# Exploring a minibinder's interface with CheW

The target was CheW from Halobacteroidaceae, a chemotaxis protein of the family that couples receptors to the kinase CheA.

Target sequence: MNQLQSKGIVTDLELVIFRLNQKEYGVKVLETQEIIEMQEITRVPNVPKFIRGIINLRGQIIPTIDLKKRFNLKESKKPIEERIIIVEAEGNKVGIVVDEVIEILDLSNKQISPSVKINREINEKYLKKVFKFKDRSLILLNLTPILSPDKIKEVGLNNVQKD

Starting binder sequence: QRRLSPTQSFSPLQRAILEQMIANGMDTSGYPPEPVPPATEESRRRIRAYFRRHYGRRGRRRR

A model of the two together, with the target as the first chain:
Amino acid sequence: MNQLQSKGIVTDLELVIFRLNQKEYGVKVLETQEIIEMQEITRVPNVPKFIRGIINLRGQIIPTIDLKKRFNLKESKKPIEERIIIVEAEGNKVGIVVDEVIEILDLSNKQISPSVKINREINEKYLKKVFKFKDRSLILLNLTPILSPDKIKEVGLNNVQKD
Amino acid sequence: QRRLSPTQSFSPLQRAILEQMIANGMDTSGYPPEPVPPATEESRRRIRAYFRRHYGRRGRRRR
């Protein structure tokens, strides 16, 4: 009949789940402003490679981040249902381009267990938590370092800065 | 560093992007975007409505 009655349970973690390549990631719902359809992204020359460009959203120019480049992930085949998730951290409003938006998960701490797998593809500073939920491995992102790059490294145009 | 609008600030990334937009003759109107309040119950409801709309379109036409 009606499924709305299953809501209203207070949760310890509310996540928007999305996919990059073959893996699932999450950001907190409270860090998310809106989710929009893909639109034309205008390139800005001479910015770091992880900046995919800018979009015009209702008269506001919002930078968009290519998370695969931010994480130094290999490109996979072309996604079909790309979306832009508008997120905010420390007053910075940016879009992140994802391959697919999947769902909202409402989780209690009792429903998640530590993952035995170590994610070695992504710098640990971008990850808040890697855990399992049922039969899924989920990666909770730490948006602050993702959105606030080191100035010196950004001048290097995505070049690795020293060790 | 105290300003009238504490929600409006340029990060180093935002500044770098602005400088390149100017250098390339791009229109900078609307940059940076208007500050938004930190995510709130309103944002939470908006996000949940997005998922309900996309999921509900298939599952709730009638009983």

All structures and binding effects described here were computed, not measured.

The 63-residue binder began as two helices joined by a long loop. In its first helix, Leu13, Ile17 and Met21 covered a hydrophobic target patch that included Val44, Ile51, Ile54 and Pro63. The loop crossed target Gln60, Ile61 and Lys93. In the second helix, Ile47 and Phe51 rested against target Ile35 and Ile104, while binder Arg44 and Arg48 formed salt bridges with target Glu14. Each mutant was built on the best design so far and compared with it.

## 1. Leu13Tyr/Ile17Thr/Val36Asn/Arg63Ser

Our model suggested that Leu13Tyr/Ile17Thr/Val36Asn/Arg63Ser hindered recognition of the target, so the starting design stayed. No reliable pose emerged. Binder Leu13 and Ile17 had both touched target Ile51, and more polar replacements may have suited that patch poorly, although the loop and tail mutations could also have contributed.

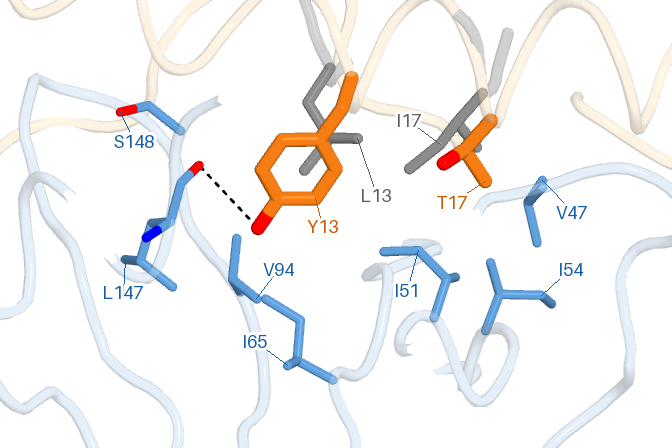
Leu13Tyr/Ile17Thr near target Ile51, Ile54 and Leu147, with old side chains in gray, new ones in orange and target residues in blue. Dashes in these pictures mark polar contacts in a single prediction; the discussion ignores those that don't recur across predictions.

## 2. Asn24Pro/Glu34Ala/Pro38Gln

Once Asn24Pro/Glu34Ala/Pro38Gln was made, the predicted interaction was severely undermined, and the mutant was dropped. It could not be placed with confidence. Previously, binder Asn24 had touched target Pro45, and loop residue Glu34 had made a backbone hydrogen bond to target Gln60. Proline may have distorted the end of the first helix, but its effect was not isolated.

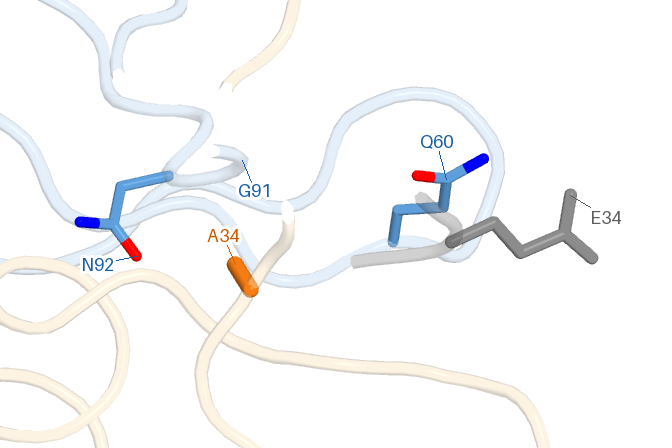
Glu34Ala near target Gln60, Gly91 and Asn92, with the mutant laid onto the earlier pose.

## 3. Ile17Val/Tyr31Arg/Val36Ile/Phe51Tyr

Computed binding strength for Ile17Val/Tyr31Arg/Val36Ile/Phe51Tyr seemed lower than for the starting design, which was retained. Again the pose was uncertain. All four positions had touched the target, including loop residue Tyr31 against target Ile61 and second-helix Phe51 among target Val16, Ile35 and Val101. Added charge or polarity at these hydrophobic sites was one possible cause.

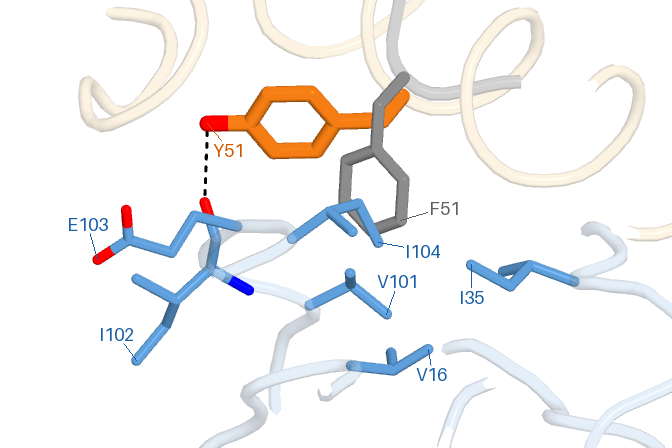
Phe51Tyr among target Val16, Ile35, Val101 and Ile104.

## 4. Arg2Glu/Pro6Val/Pro12Arg/Gln20Phe

Arg2Glu/Pro6Val/Pro12Arg/Gln20Phe was predicted to be an improvement, and all four mutations were carried forward. In the first helix, Gln20 had touched target Asn46 and Val47, whereas Phe20 lay against target Thr42, Val44, Pro45 and Ile54, a largely nonpolar surface suited to an aromatic ring. Binder Val6 gained contact with target Glu90 and Ser148. Binder Glu2 only grazed the target, and Arg12 made no lasting contact.

The pose also shifted, bringing binder Phe10 onto target Asn92 and Val94. Better packing along the first helix plausibly explained the gain, though no single mutation could claim it.

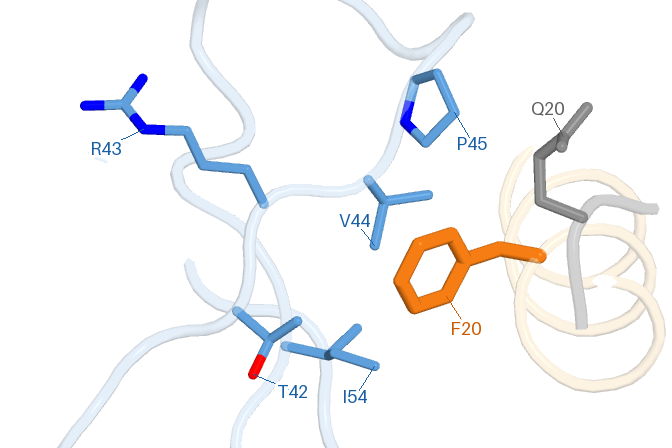
Gln20Phe near target Thr42, Val44, Pro45 and Ile54, with the old binder laid onto the new pose.

## 5. Arg3Asn

Our model suggested that Arg3Asn left recognition essentially unchanged, and it was not kept. Neither side chain at this position in the binder's N-terminal loop engaged the target consistently, so there was probably little to gain or lose.

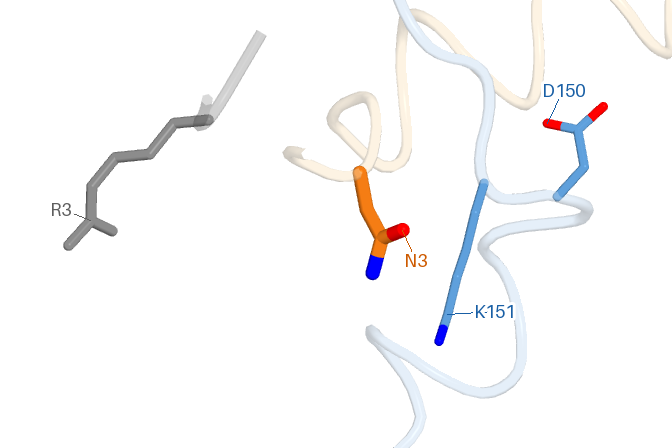
Arg3Asn near target Asp150 and Lys151, with the old binder laid onto the new pose.

## 6. Arg48Val

Once Arg48Val was made, the modelled interaction remained about as strong as in the best design so far, and arginine stayed. This second-helix residue had formed salt bridges with target Glu14 and Asp106 and touched target Leu4 and Ile104. Valine kept only the Ile104 contact, in a shifted pose. The bridges apparently added little, as often happens when water competes for charged groups.

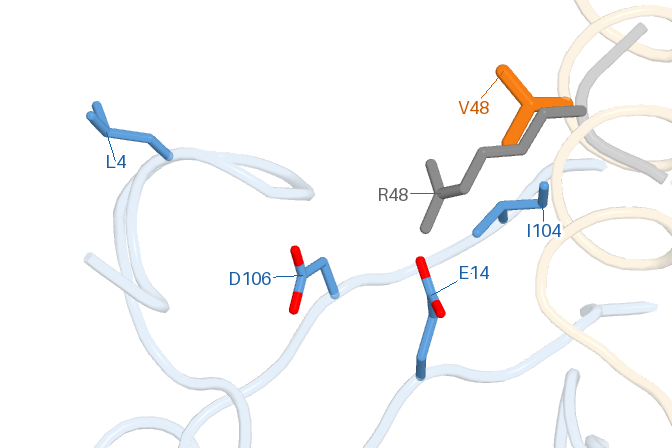
Arg48Val beside target Leu4, Glu14, Ile104 and Asp106.

## 7. Glu2Arg/Val6Pro/Val36Asn

Predicted binding strength for Glu2Arg/Val6Pro/Val36Asn was lower than for the best design so far, so it was set aside. Binder positions 2 and 6 returned to their starting residues and disengaged. In the connecting loop, Asn36 hydrogen-bonded to target Gln33 and Lys93 but lacked valine's backbone bond with target Gly91. The pose moved, and binder Phe10 left target Asn92 and Val94. The new polar contacts seemingly did not repay these losses.

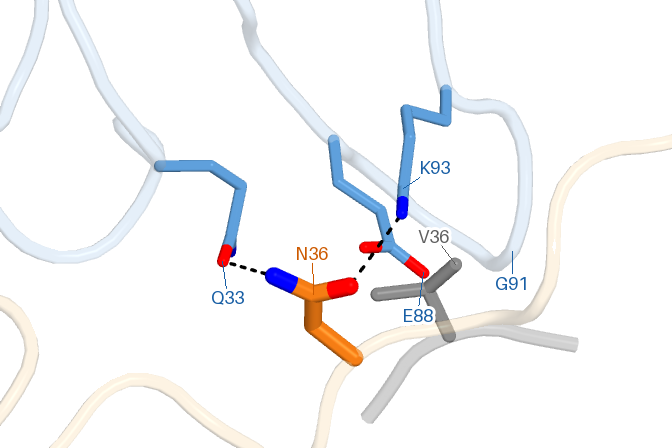
Val36Asn among target Gln33, Glu88, Gly91 and Lys93.

## 8. Phe20Arg

Phe20Arg was likely a setback, according to the model, and phenylalanine was retained. Arginine left the site around target Val44 and Ile54 for target Asn46 and Val47, where the original glutamine had rested. As the pose shifted, binder Leu13 also lost target Val47 and Pro63. This single mutation supported the inference that a nonpolar ring at position 20 helped seat the first helix.

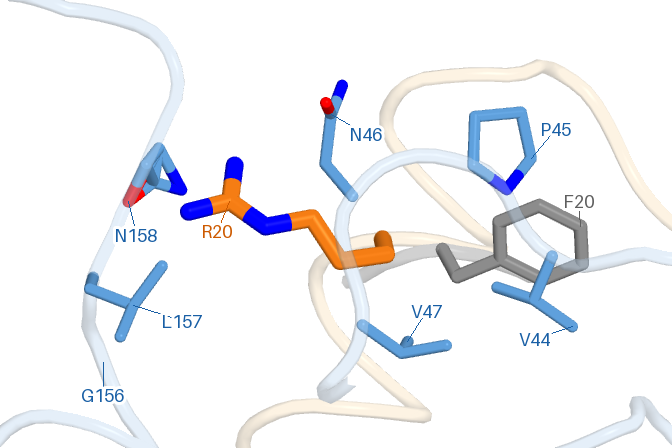
Phe20Arg near target Val44, Pro45, Asn46 and Val47, with the old binder laid onto the new pose.

## 9. Ser9Phe

Our model suggested that Ser9Phe enhanced recognition, and it was carried forward. The small first-helix serine had touched only target Ser148. Phenylalanine reached target Pro48, Phe50, Ile51, Leu147 and Pro149, spanning segments far apart in sequence. Burying this hydrophobic surface probably drove the gain, perhaps helped by a new backbone hydrogen bond from binder Leu4 to target Ser148.

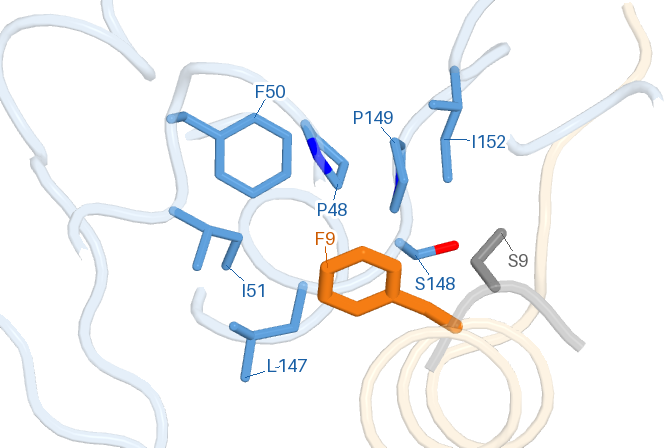
Ser9Phe among target Pro48, Phe50, Ile51, Leu147 and Pro149.

## 10. Phe10Tyr/Ile17Leu/Pro38His

Once Phe10Tyr/Ile17Leu/Pro38His was made, the computed interaction was greatly weakened, and the mutant was discarded. In the first helix, Tyr10 added a hydrogen bond to the backbone of target Leu147, and Leu17 added contact with target Val44. Loop residue His38 hydrogen-bonded to target Glu88. Binder Leu4, however, lost its backbone bonds with target Ser148 and Pro149. These contacts did not readily explain so large a drop.

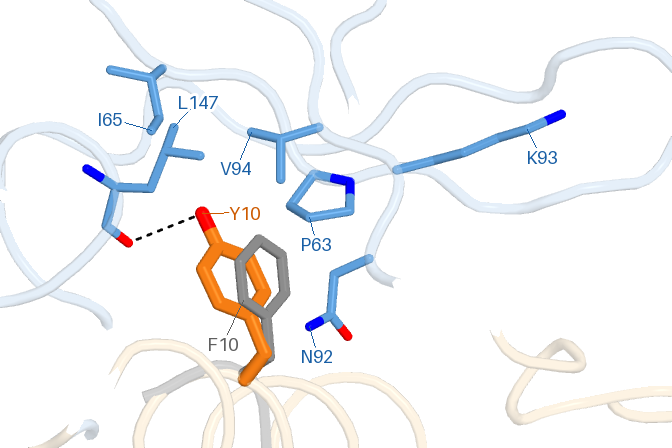
Phe10Tyr near target Pro63, Asn92, Val94 and Leu147.

## 11. Phe10Tyr

Modelled binding strength for Phe10Tyr alone seemed lower than for the best design so far, so Phe10 stayed. Tyrosine still touched target Asn92, Val94 and Leu147 and again hydrogen-bonded to the Leu147 backbone. Yet binder Phe9 lost target Ile51, binder Val6 lost target Leu147, and binder Leu4 lost its bond with target Pro149. Accommodating the hydroxyl may have cost the neighbouring residues more than the new bond returned.

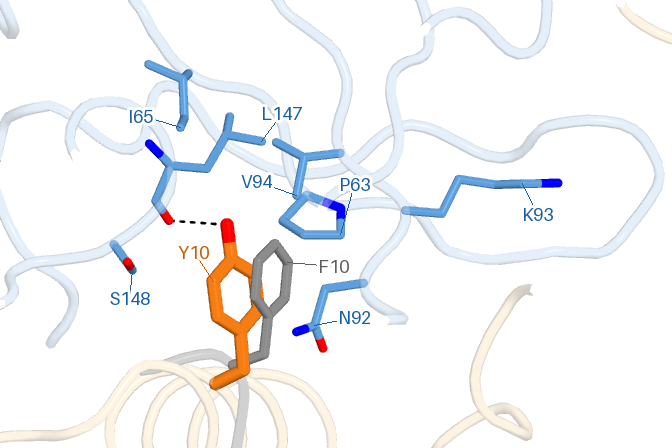
Phe10Tyr beside target Asn92, Val94, Leu147 and Ser148.

## 12. Arg3Asn/Arg12Ser/Pro35His/Tyr50Met

Arg3Asn/Arg12Ser/Pro35His/Tyr50Met was predicted to be a wash and was not adopted. Replacing binder Arg3 removed a salt bridge with target Asp150 but also a possible repulsion from target Lys125, and Asn3 hydrogen-bonded to the backbone of target Ser148. Binder Ser12 lost contact with target Gln161, while His35, like proline, only brushed target Gly91. In the second helix, Met50 still touched target Ile35 but lacked tyrosine's hydrogen bond to target Arg83. Small gains and losses may have cancelled.

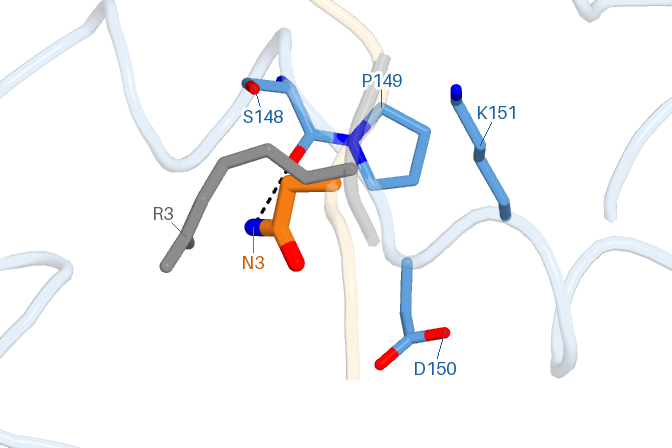
Arg3Asn near target Ser148, Pro149, Asp150 and Lys151.

## 13. Val36Tyr/Arg44His/Arg46His

Our model suggested that Val36Tyr/Arg44His/Arg46His hindered recognition, and it was dropped. Loop residue Tyr36 kept the backbone bond with target Gly91 and reached target Gln60, but left target Glu88. In the second helix, His44 gave up the salt bridge with target Glu14, His46 lost the bond to the backbone of target Gln33, and Arg48 parted from target Asp106. Either binder region could have been responsible.

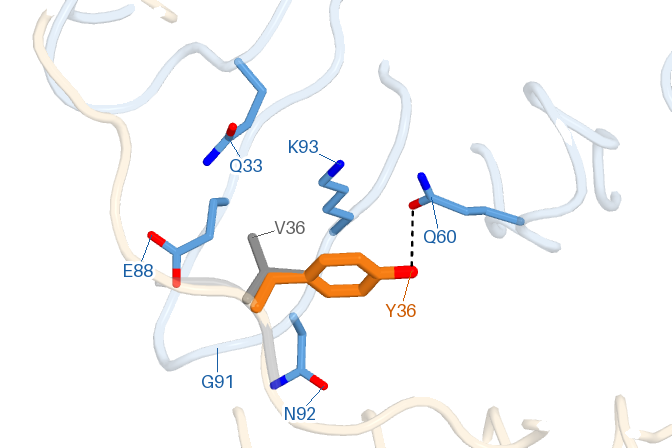
Val36Tyr among target Gln60, Glu88, Gly91 and Lys93.

## 14. Val6Ile/Tyr31Leu/Val36Gln

Once Val6Ile/Tyr31Leu/Val36Gln was made, the predicted interaction was undermined, so none of these mutations was kept. First-helix Ile6 lost target Ala89. In the loop, Leu31 still touched target Ile61, while Gln36 lost target Glu88. Binder Ile17 and Phe20 also slipped from target Pro63 and Ile54, respectively, suggesting that the cost lay partly in looser packing away from the mutations.

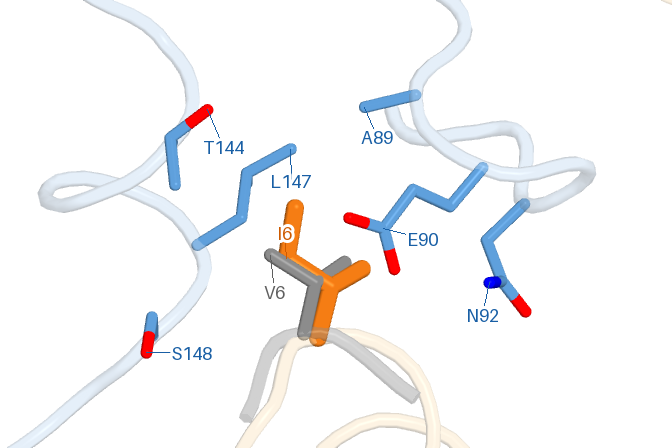
Val6Ile near target Ala89, Glu90, Thr144 and Leu147.

## 15. Tyr31Trp

Computed binding strength for Tyr31Trp seemed level with the best design so far, and tyrosine remained. Either ring at this loop position rested on target Ile61, although with tryptophan, binder Met21 lost its own contact there. The larger ring apparently found no additional surface to cover.

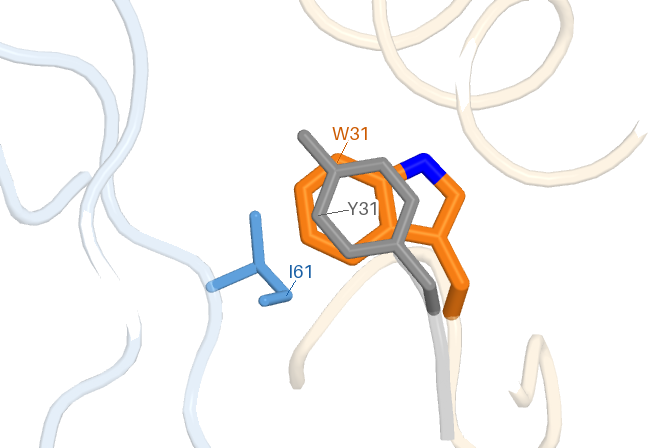
Tyr31Trp beside target Ile61.

## 16. Ser5Thr/Glu19Asp/Arg44Leu

Ser5Thr/Glu19Asp/Arg44Leu was likely an improvement, according to the model, and all three mutations were kept. Binder Thr5, like serine, only skimmed target Leu147 and Ser148, and first-helix position 19 still had no stable partner. In the second helix, Leu44 exchanged contacts with target Glu14 and Val29 for nonpolar packing against target Val10.

Elsewhere, binder Ala39 gained a backbone hydrogen bond to target Asn2, and binder Glu2 paired with target Lys151. Leucine was a plausible contributor, though never tested alone. Notably, the gain came despite losing the salt bridges from binder positions 44 and 48 to target Glu14.

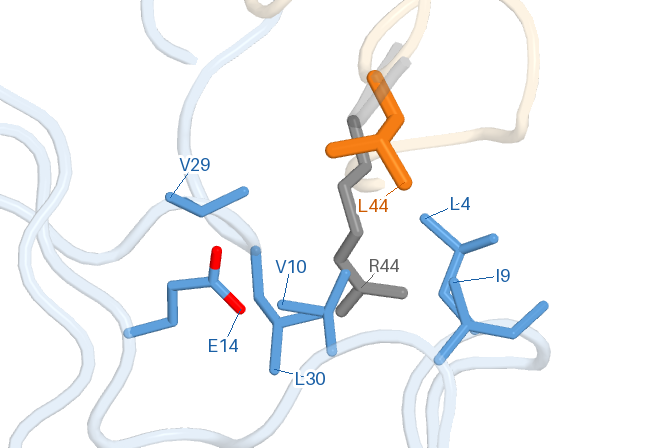
Arg44Leu among target Val10, Glu14, Val29 and Leu30.

## 17. Gln14Lys/Ile17Lys/Ala39Val/Glu41Gln

Our model suggested that Gln14Lys/Ile17Lys/Ala39Val/Glu41Gln severely hindered recognition, and it was rejected. No dependable pose was found. Binder Ile17 had lain against target Ile54 and Pro63, where burying a lysine's charge would probably be costly. Loop residue Ala39 had sat close against target Leu30, where valine might have been crowded. Neither explanation was tested separately.

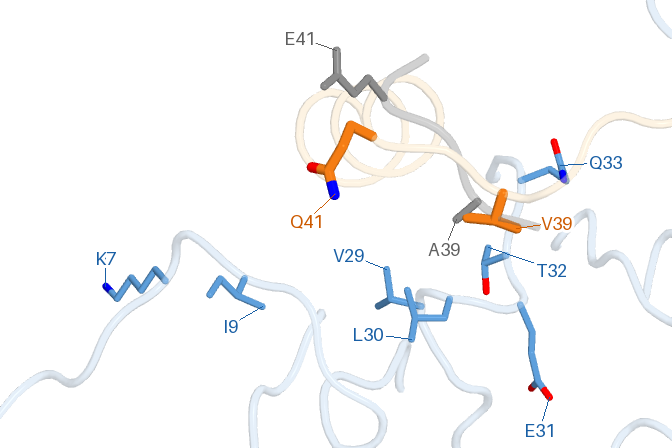
Ala39Val/Glu41Gln near target Lys7, Val29, Leu30 and Gln33.

## The final design and what CheW wants

The best design overall came from mutant 16 and was predicted to bind far better than the start. It carried Arg2Glu/Ser5Thr/Pro6Val/Ser9Phe/Pro12Arg/Glu19Asp/Gln20Phe/Arg44Leu, and its interface was modelled with confidence.

Final binder sequence: QERLTVTQFFSRLQRAILDFMIANGMDTSGYPPEPVPPATEESLRRIRAYFRRHYGRRGRRRR

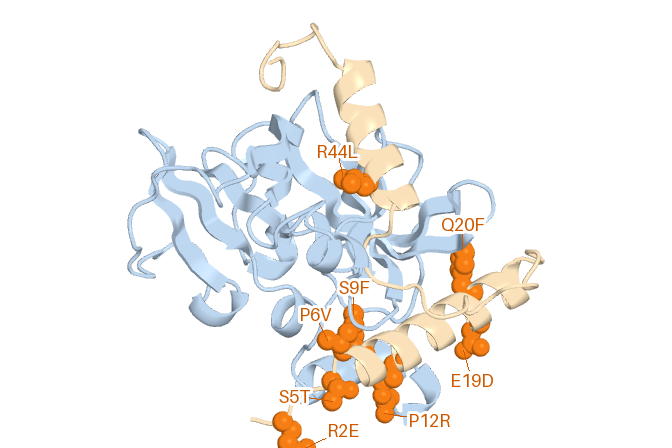
The final complex, with the target in pale blue, the binder in pale orange and side chains that differ from the start as orange spheres.

The predictions favored a broad hydrophobic face on the binder's first helix. Single mutations gave the clearest support for Phe9 against target Phe50 and Ile51, Phe10 against target Val94 and Leu147, and Phe20 against target Val44 and Ile54. The binder's aliphatic Val6, Leu13 and Ile17 completed that face.

In the favored loop, Val36 and Ala39 made backbone hydrogen bonds with target Gly91 and Leu30. The second helix offered aliphatic Leu44 and Ile47 and aromatic Tyr50 and Phe51 to a target surface including Val10, Ile35, Val101 and Ile104.

The predictions argued against arginine at binder position 20 and an added hydroxyl at position 10. Every mutant that altered binder Ile17 or Val36 also fared worse, although always alongside other mutations. A larger ring at binder position 31 brought no benefit, and salt bridges to target Glu14 appeared dispensable. Overall, the predictions favored covering CheW's nonpolar patches with well-fitting side chains over adding polar contacts.